# Fitting a helical minibinder to a bacterial protein tyrosine phosphatase

The target was a bacterial protein tyrosine phosphatase, or possibly one domain of it, and the binder was a 78-residue miniprotein with three helices.

Target sequence: MKKIIVFICNGNIHRSVIAAECLKKIFKERRIGSKFLIESYGLQGTKGTDVQKHKRLSEYPKEWKAAKPTLQKLGIDISRHNFQKISASVMKRASVIIAMDNKVYSGAKNSLKKQFPKYIEKIHNFSELTIDHRVIKDPSGSGSEKLHKKIIGDMYSTLAKKYKAILVWTE

Starting design: QEKSRKRSERRRMLMMLAEMLDILEEILEQMEKRKDDGGGSEEEEELIKWLRAIIEILDRMLMEMLMDSEAAREARSQ

Here is the predicted structure of the unmutated complex.
């Protein structure tokens, strides 16, 4: 039975999708990918909150153009991923839940801690993996290739360096 | 209750090992940066080789503990 690793950001079109693909690439390189399912979900739309117009990054031309070169260099294809809403069923199935920022973890009114307190022990903040607990910035609305390159690169390098902590979290 | 406690203790032990590996890898990275910046004695180069070898062994041990434990559980479920 495969263990399930779940990444969550608000929109589920950028950070969580890319983090999931980064970890899949890393696990393939380390030849451990067959033991895990790696999925991503979004917080938007839960508890009646607003949902973005489009369900994938490639449908936002400014952001897509900015992110695409870095994704291509990494060999990551997110063009077919559609936003999917986090649910109690997913929270139960997952071995570990990784919130991409503090608003998703605990800060938002519909944050994971507030919606799913009984699963708190499997919920981790991505910042637990970063140098000095730095938060991965939300690039929402940005057409800056430099910003997207930094954000995507930081997620990849963090996961490449710290994936073993994620493995221990799934134990 | 016994199984849950043993699983928690194992998870804690594995996390401590993973954290130790992270520290060693950071030390190695810093030493390699100093060497690349034009520093580096033969003693420091030898220390880098030794540290790299230790990290490789511990990394393999940790990964085998994580993966073999899962395989053993699957084998016993027959």
């Amino acid at each position: 039975m495969k263990k399930i690793i779940v990444f969550i950001c608000n929109g589920n079109i950028h950070r969580s999708v890319i983090a999931a693909e980064c970890l899949k690439k890393i696990f393939k390189e380390r030849r451990i990918g067959s033991k895990f399912l790696i999925e991503s979900y979004g917080l938007q739309g839960t508890k009646g909150t607003d949902v973005q117009k489009h369900k994938r990054l490639s449908e936002y031309p400014k952001e897509w153009k900015a992110a695409k070169p870095t994704l291509q260099k990494l060999g990551i294809d997110i063009s077919r991923h559609n936003f999917q809403k986090i649910s109690a069923s997913v929270m139960k199935r997952a071995s570990v839940i990784i919130a991409m920022d503090n608003k998703v973890y605990s800060g938002a009114k519909n944050s994971l801690k507030k919606q799913f307190p009984k699963y708190i022990e499997k919920i981790h903040n991505f910042s637990e993996l970063t140098i000095d607990h730095r938060v991965i910035k939300d690039p929402s609305g940005s057409g800056s290739e430099k910003l997207h390159k930094k954000i995507i690169g930081d997620m990849y390098s963090t996961l490449a360096k710290k994936y073993k902590a994620i493995l221990v979290w799934t134990e | 209750q016994e199984k849950s406690r043993k699983r928690s203790e194992r998870r804690r032990m594995l996390m401590m090992l993973a954290e130790m590996l992270d520290i060693l890898e950071e030390i190695l990275e810093q030493m390699e940066k100093r060497k690349d910046d034009g520093g580096g004695s033969e003693e420091e180069e030898e220390l880098i080789k030794w540290l790299r070898a230790i990290i490789e062994i511990l990394d393999r041990m940790l990964m085998e503990m994580l993966m073999d434990s899962e395989a053993a559980r699957e084998a016993r479920s027959q």

Every structure and binding change here came from a computational model of the interface, and none was measured.

The starting design sat against the helix at the target's C-terminal end. From the binder's first helix, Leu14 and Met15 rested on the target's Val168, while Asp22, Glu25, Glu26 and Glu29 formed salt bridges with the target's Lys161, Lys162 and Lys164. From the second helix, Met63, Leu66 and Met67 covered a patch that included the target's Ile32, Lys35 and Leu167. The binder's Arg10 and Arg73 paired with Glu171, the target's last residue.

Each step applied one or more substitutions to the best design so far.

## 1. R11K

Let's talk about R11K. Arg11, in the binder's first helix, lay against the target's Trp169 and hydrogen-bonded to its backbone. The substitution made no real difference to predicted binding, and arginine stayed. Lysine gave up the hydrogen bond but packed on the target's Val168 and Trp169, so either long, positive side chain seemed to serve.

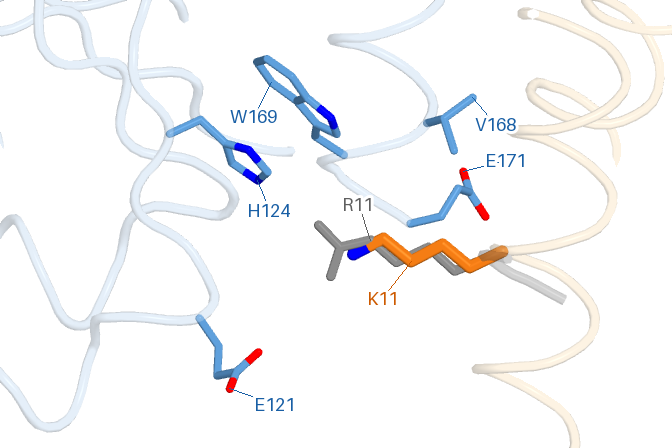
R11K near the target's Val168, Trp169 and Glu171, with the old side chain in gray, the new one in orange and target residues in blue. The close-ups each come from a single predicted structure, whose polar contacts are dashed; the text counts only contacts that most of the models share.

## 2. D22N/E26D

In the first helix, Asp22 packed and formed a salt bridge with the target's Lys162, and Glu26 paired with the target's Lys161. In silico, D22N/E26D raised affinity, making this the best design so far.

Asn22 still rested on Lys162, while the shorter Asp26 had no stable partner in this model. The binder's Arg73 left the target's Glu171 and packed on its Lys3. Losing salt bridges does not explain a gain, and neither substitution can be credited alone.

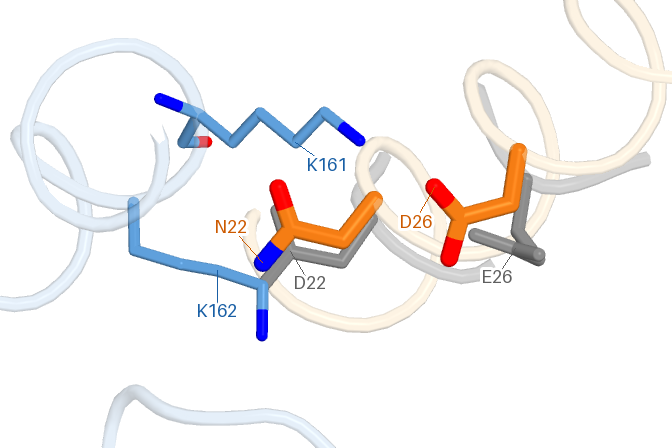
D22N/E26D beside the target's Lys161 and Lys162.

## 3. M15H/E70T

Met15, in the first helix, nestled against the target's Ala165, Val168 and Trp169. Glu70, in the third, packed and paired with the target's Lys3. With M15H/E70T, the predicted interaction was undermined, and the pair was dropped.

The model could not place this variant with confidence. Polar histidine may suit that greasy patch poorly, and threonine cannot form a salt bridge, but either could have been responsible.

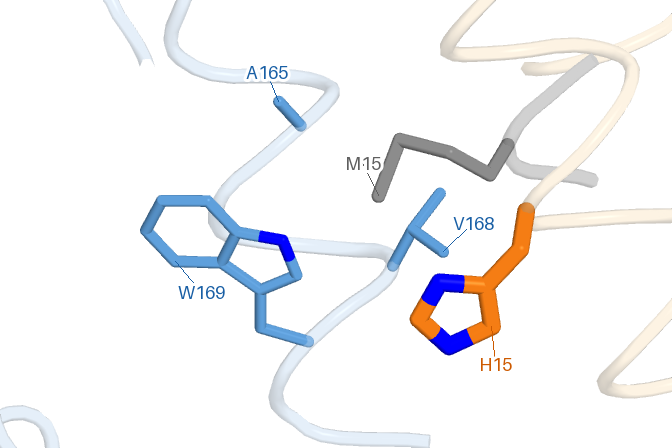
M15H beside the target's Ala165, Val168 and Trp169.

## 4. L66F

Next came L66F, in the second helix, where leucine touched the target's Leu167, Val168 and Glu171. It was predicted to hurt binding, so leucine remained.

Phe66 kept Leu167 and Glu171 but lost Val168. The binder's Met15 also came away from the target's Ala165 and Trp169, suggesting that the bulkier ring disturbed the neighboring packing in this design.

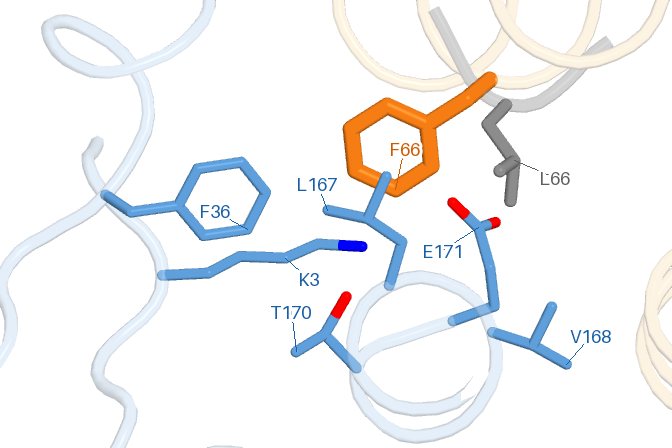
L66F among the target's Leu167, Val168 and Glu171.

## 5. M15Y/E25Q

Both positions lay in the first helix, with Met15 on the target's Ala165, Val168 and Trp169, and Glu25 only brushing its Lys164. In silico, M15Y/E25Q lowered affinity and was set aside.

The binder shifted. Tyr15 held Val168 and Trp169 but not Ala165, and Gln25 grazed the target's Lys161 and Lys162. The binder's Asp26 found the target's Ile131 and Lys162, while its Met67 lost the target's Lys35. The large tyrosine may have forced the move, though it was not tested alone.

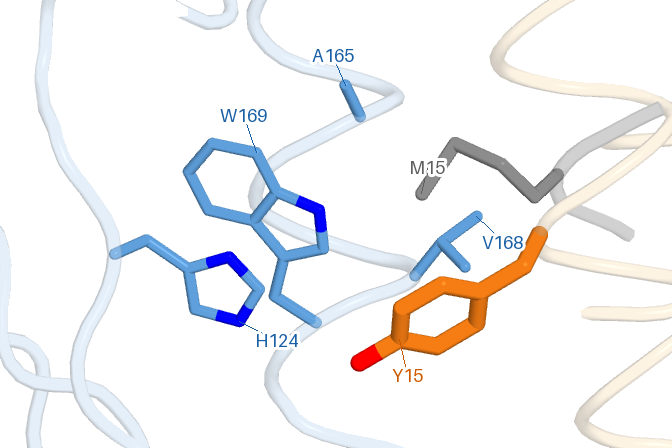
M15Y near the target's Ala165, Val168 and Trp169.

## 6. L21K

Leu21, in the first helix, packed against the target's Lys164. Due to L21K, the computed interaction was severely weakened, and leucine was retained.

No reliable pose emerged. A lysine's hydrocarbon stem makes a good surface for leucine, and the substitution probably replaced that fit with repulsion between positive charges.

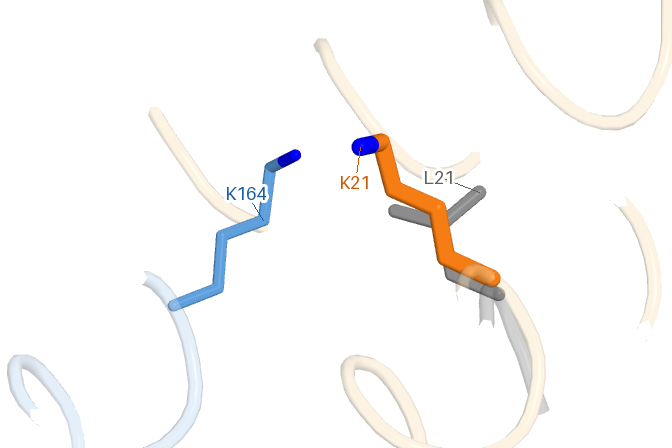
L21K beside the target's Lys164, with the variant overlaid on the earlier design's pose.

## 7. M67A

Let's turn to M67A. This second-helix methionine reached the target's Ile32 and Lys35. Trimming it hurt predicted binding, so it stayed.

Alanine made no lasting contact and was probably too short to cover the patch. The binder's Arg10, Leu14 and Ser69 also let go of the target's Glu171, although Arg73 regained its salt bridge there.

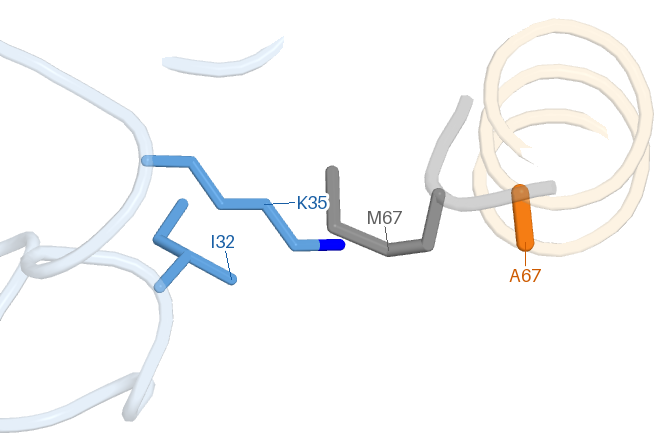
M67A opposite the target's Ile32 and Lys35.

## 8. A72R

Ala72, in the third helix, had no regular contact with the target. In silico, A72R left affinity about the same and was not adopted. Arginine found no partner either, and the loss of the salt bridge between the binder's Glu70 and the target's Lys3 carried no evident cost.

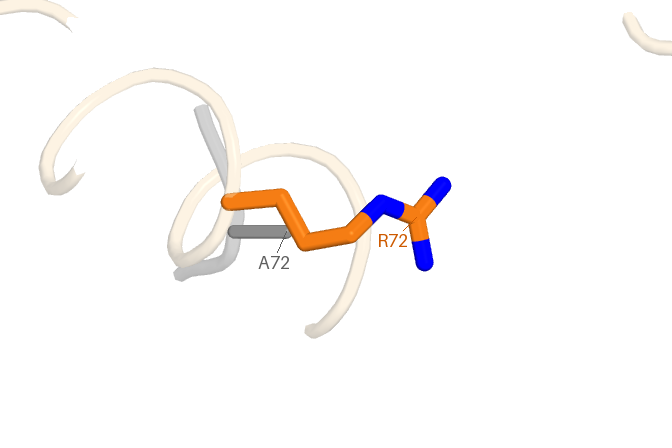
A72R, with no target residue close enough to draw.

## 9. S69A

Ser69, in the loop after the second helix, hydrogen-bonded to the target's Glu171. With S69A, the modelled interaction was undermined, and serine was kept.

Alanine merely skimmed Glu171, and the binder's Arg73 replaced Arg10 as that residue's salt-bridge partner. The serine hydroxyl likely helped hold the target's tail in this pose.

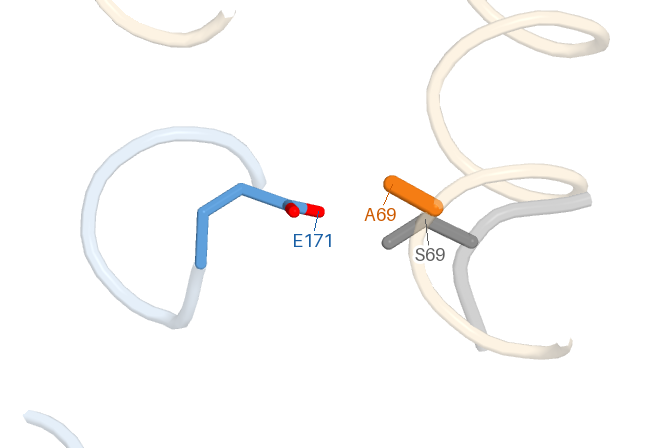
S69A next to the target's Glu171.

## 10. E29T

Let's talk about E29T. By now Glu29, in the first helix, no longer held its original salt bridge or any other steady target contact. The substitution was predicted to help binding and gave the best design so far.

Threonine made no steady contact either, and the binder's Arg73 stopped packing on the target's Lys3. Separating those like charges might have helped, but the contacts offer no clear explanation.

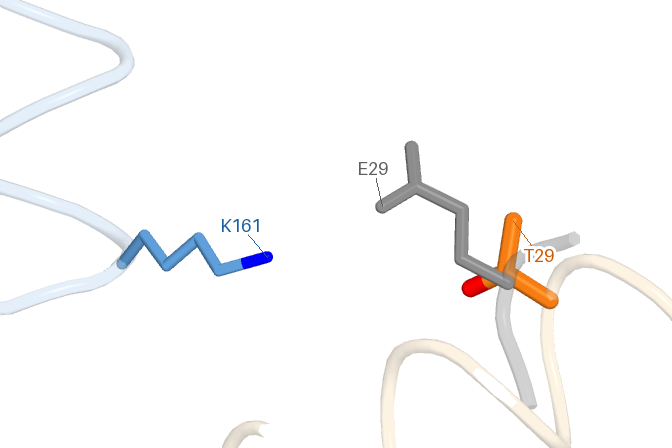
E29T near the target's Lys161.

## 11. M15H/E70Q

Met15 still lay on the target's Ala165, Val168 and Trp169, and Glu70 still paired with its Lys3. In silico, M15H/E70Q cut affinity sharply and was discarded.

As in step 3, the binder could not be confidently positioned. Both variants put histidine on the hydrophobic patch, but both also removed the charge at position 70, so the cause remained unresolved.

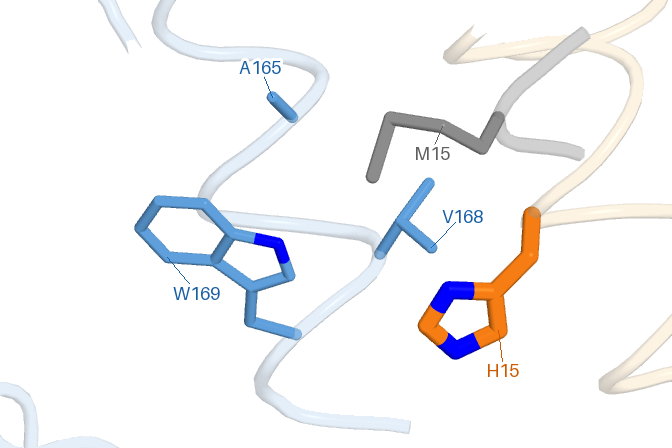
M15H against the target's Ala165, Val168 and Trp169.

## 12. E44D

Glu44, in the second helix, had no persistent target contact. With E44D, the predicted interaction was undisturbed, and glutamate stayed. Aspartate kept the charge and was likewise away from the interface, which probably explains the indifference.

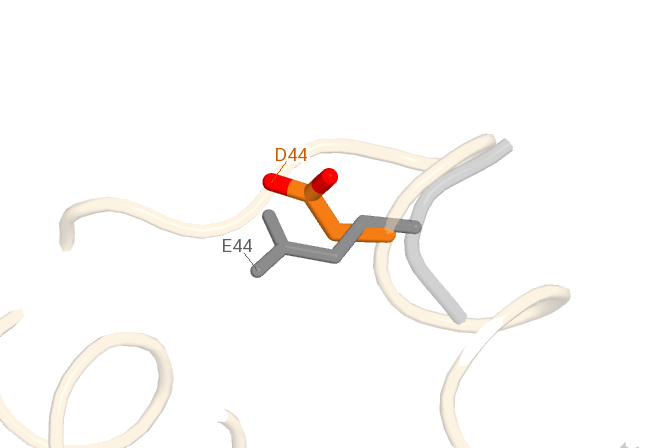
E44D, with no target residue near enough to show.

## 13. E19G/M67L

Now consider E19G/M67L. Glu19, in the first helix, just reached the target's Lys162, and Met67 packed on its Lys35. The pair badly hurt predicted binding and was not carried forward.

Gly19 had no steady contact, and Leu67 scarcely met Lys35. The binder also lost the links from Met15 to the target's Ala165, Asp26 to its Lys161, and Ser69 to its Glu171. Glycine tends to destabilize helices and leucine has less reach than methionine, so both may have contributed.

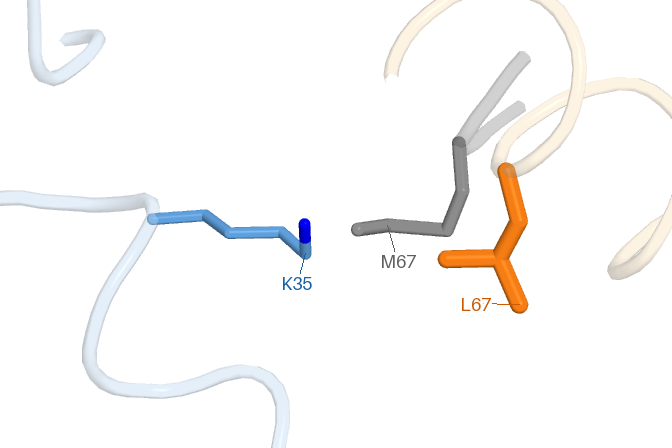
M67L beside the target's Lys35.

## 14. D59S

Asp59, in the second helix, formed salt bridges with the target's Arg30 and Lys164. In silico, D59S lowered affinity, so aspartate remained.

Serine held neither partner. The binder's Ala18 and Glu25 picked up contacts with Lys164, but these apparently could not replace a well-placed negative charge.

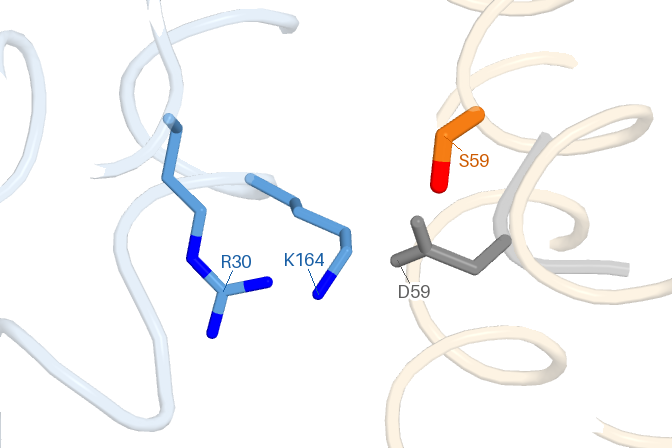
D59S facing the target's Arg30 and Lys164.

## 15. N22W

Asn22, introduced in step 2, rested on the target's Lys162. Due to N22W, the predicted interaction was greatly reinforced, and this became the best design so far.

Tryptophan packed on the target's Lys162 and Ala165 and hydrogen-bonded to the backbone of its Lys161. The binder's Leu66 gained the target's Lys164, and Met67 gained its Ile32 and Phe36, while Leu66 and Ser69 released its Glu171. The broad indole ring, with its hydrogen-bond donor, probably seated the binder more snugly and outweighed those losses.

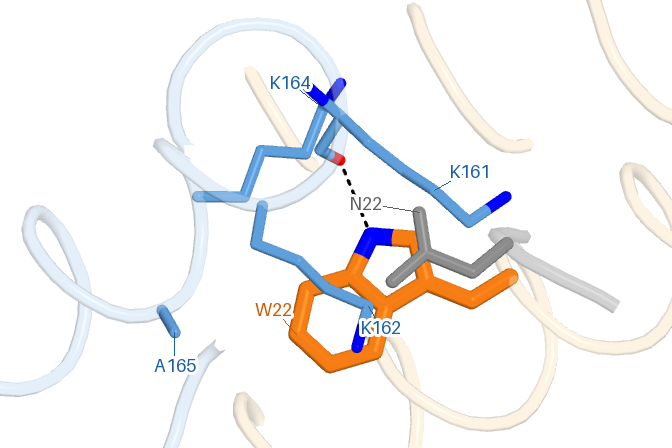
N22W among the target's Lys161, Lys162, Lys164 and Ala165.

## 16. L66F

Let's revisit L66F, with leucine now touching the target's Lys164, Leu167 and Val168. Predicted binding was essentially unchanged, and leucine stayed.

Phe66 kept those partners and added the target's Glu171, while the binder's Leu14 lost the target's Val168 and Met67 lost its Leu167. Unlike in step 4, the ring seemed to be accommodated, so its effect apparently depended on the surrounding design.

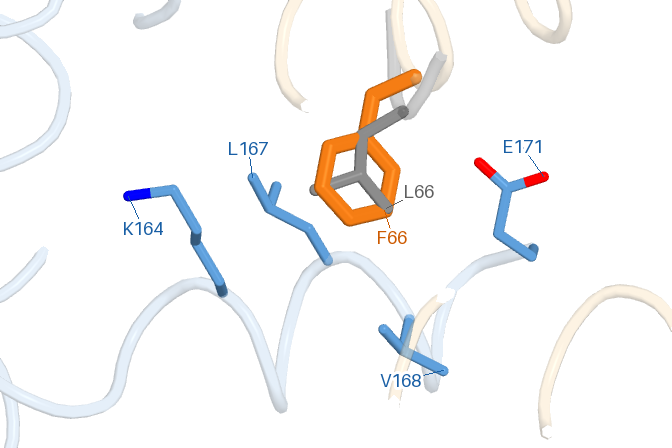
L66F among the target's Lys164, Leu167, Val168 and Glu171.

## What this target wants

The best design overall came from step 15 and differed from the start by D22W/E26D/E29T. It had a confidently modelled interface and far better predicted binding than the starting design.

Final design: QEKSRKRSERRRMLMMLAEMLWILEDILTQMEKRKDDGGGSEEEEELIKWLRAIIEILDRMLMEMLMDSEAAREARSQ

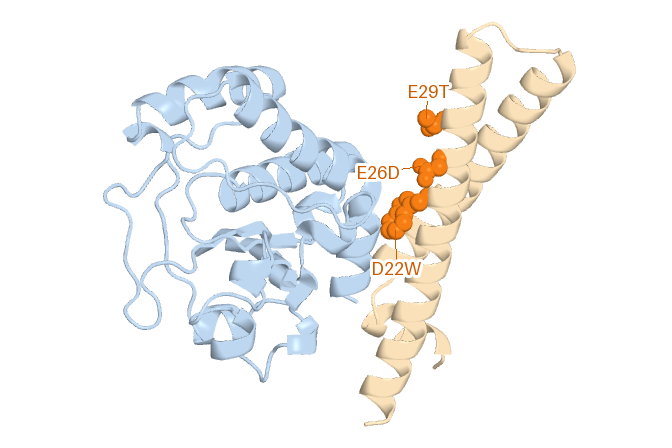
The final complex, with the target in pale blue, the binder in pale orange and the side chains changed from the start as orange spheres.

The predictions favored hydrophobic coverage of the target's C-terminal helix. The clearest gain came from tryptophan at binder position 22, lying on the target's Lys162 and Ala165. Leu21 suited the stem of the target's Lys164, and the long Met67 reached its Ile32, Lys35 and Phe36. Met15 fitted the target's Ala165, Val168 and Trp169, although its replacements were only tried in pairs. The binder's Leu14, Leu62, Met63 and Leu66 completed this surface, with phenylalanine at 66 at best neutral.

Around that core, the predictions favored a negative charge at binder position 59, facing the target's Lys164. In the final model, Asp26 also paired with the target's Lys161, and Arg10 with its Glu171. Ser69 mattered in the earlier pose, though its hydrogen bond disappeared once Trp22 arrived. Threonine was preferred to glutamate at 29 for unclear reasons, and positions 11, 44 and 72 tolerated the substitutions tried.

The predictions argued against lysine at binder position 21, alanine at 67 and serine at 59. With less certainty, they also discouraged histidine or tyrosine at 15, glycine at 19 and leucine at 67.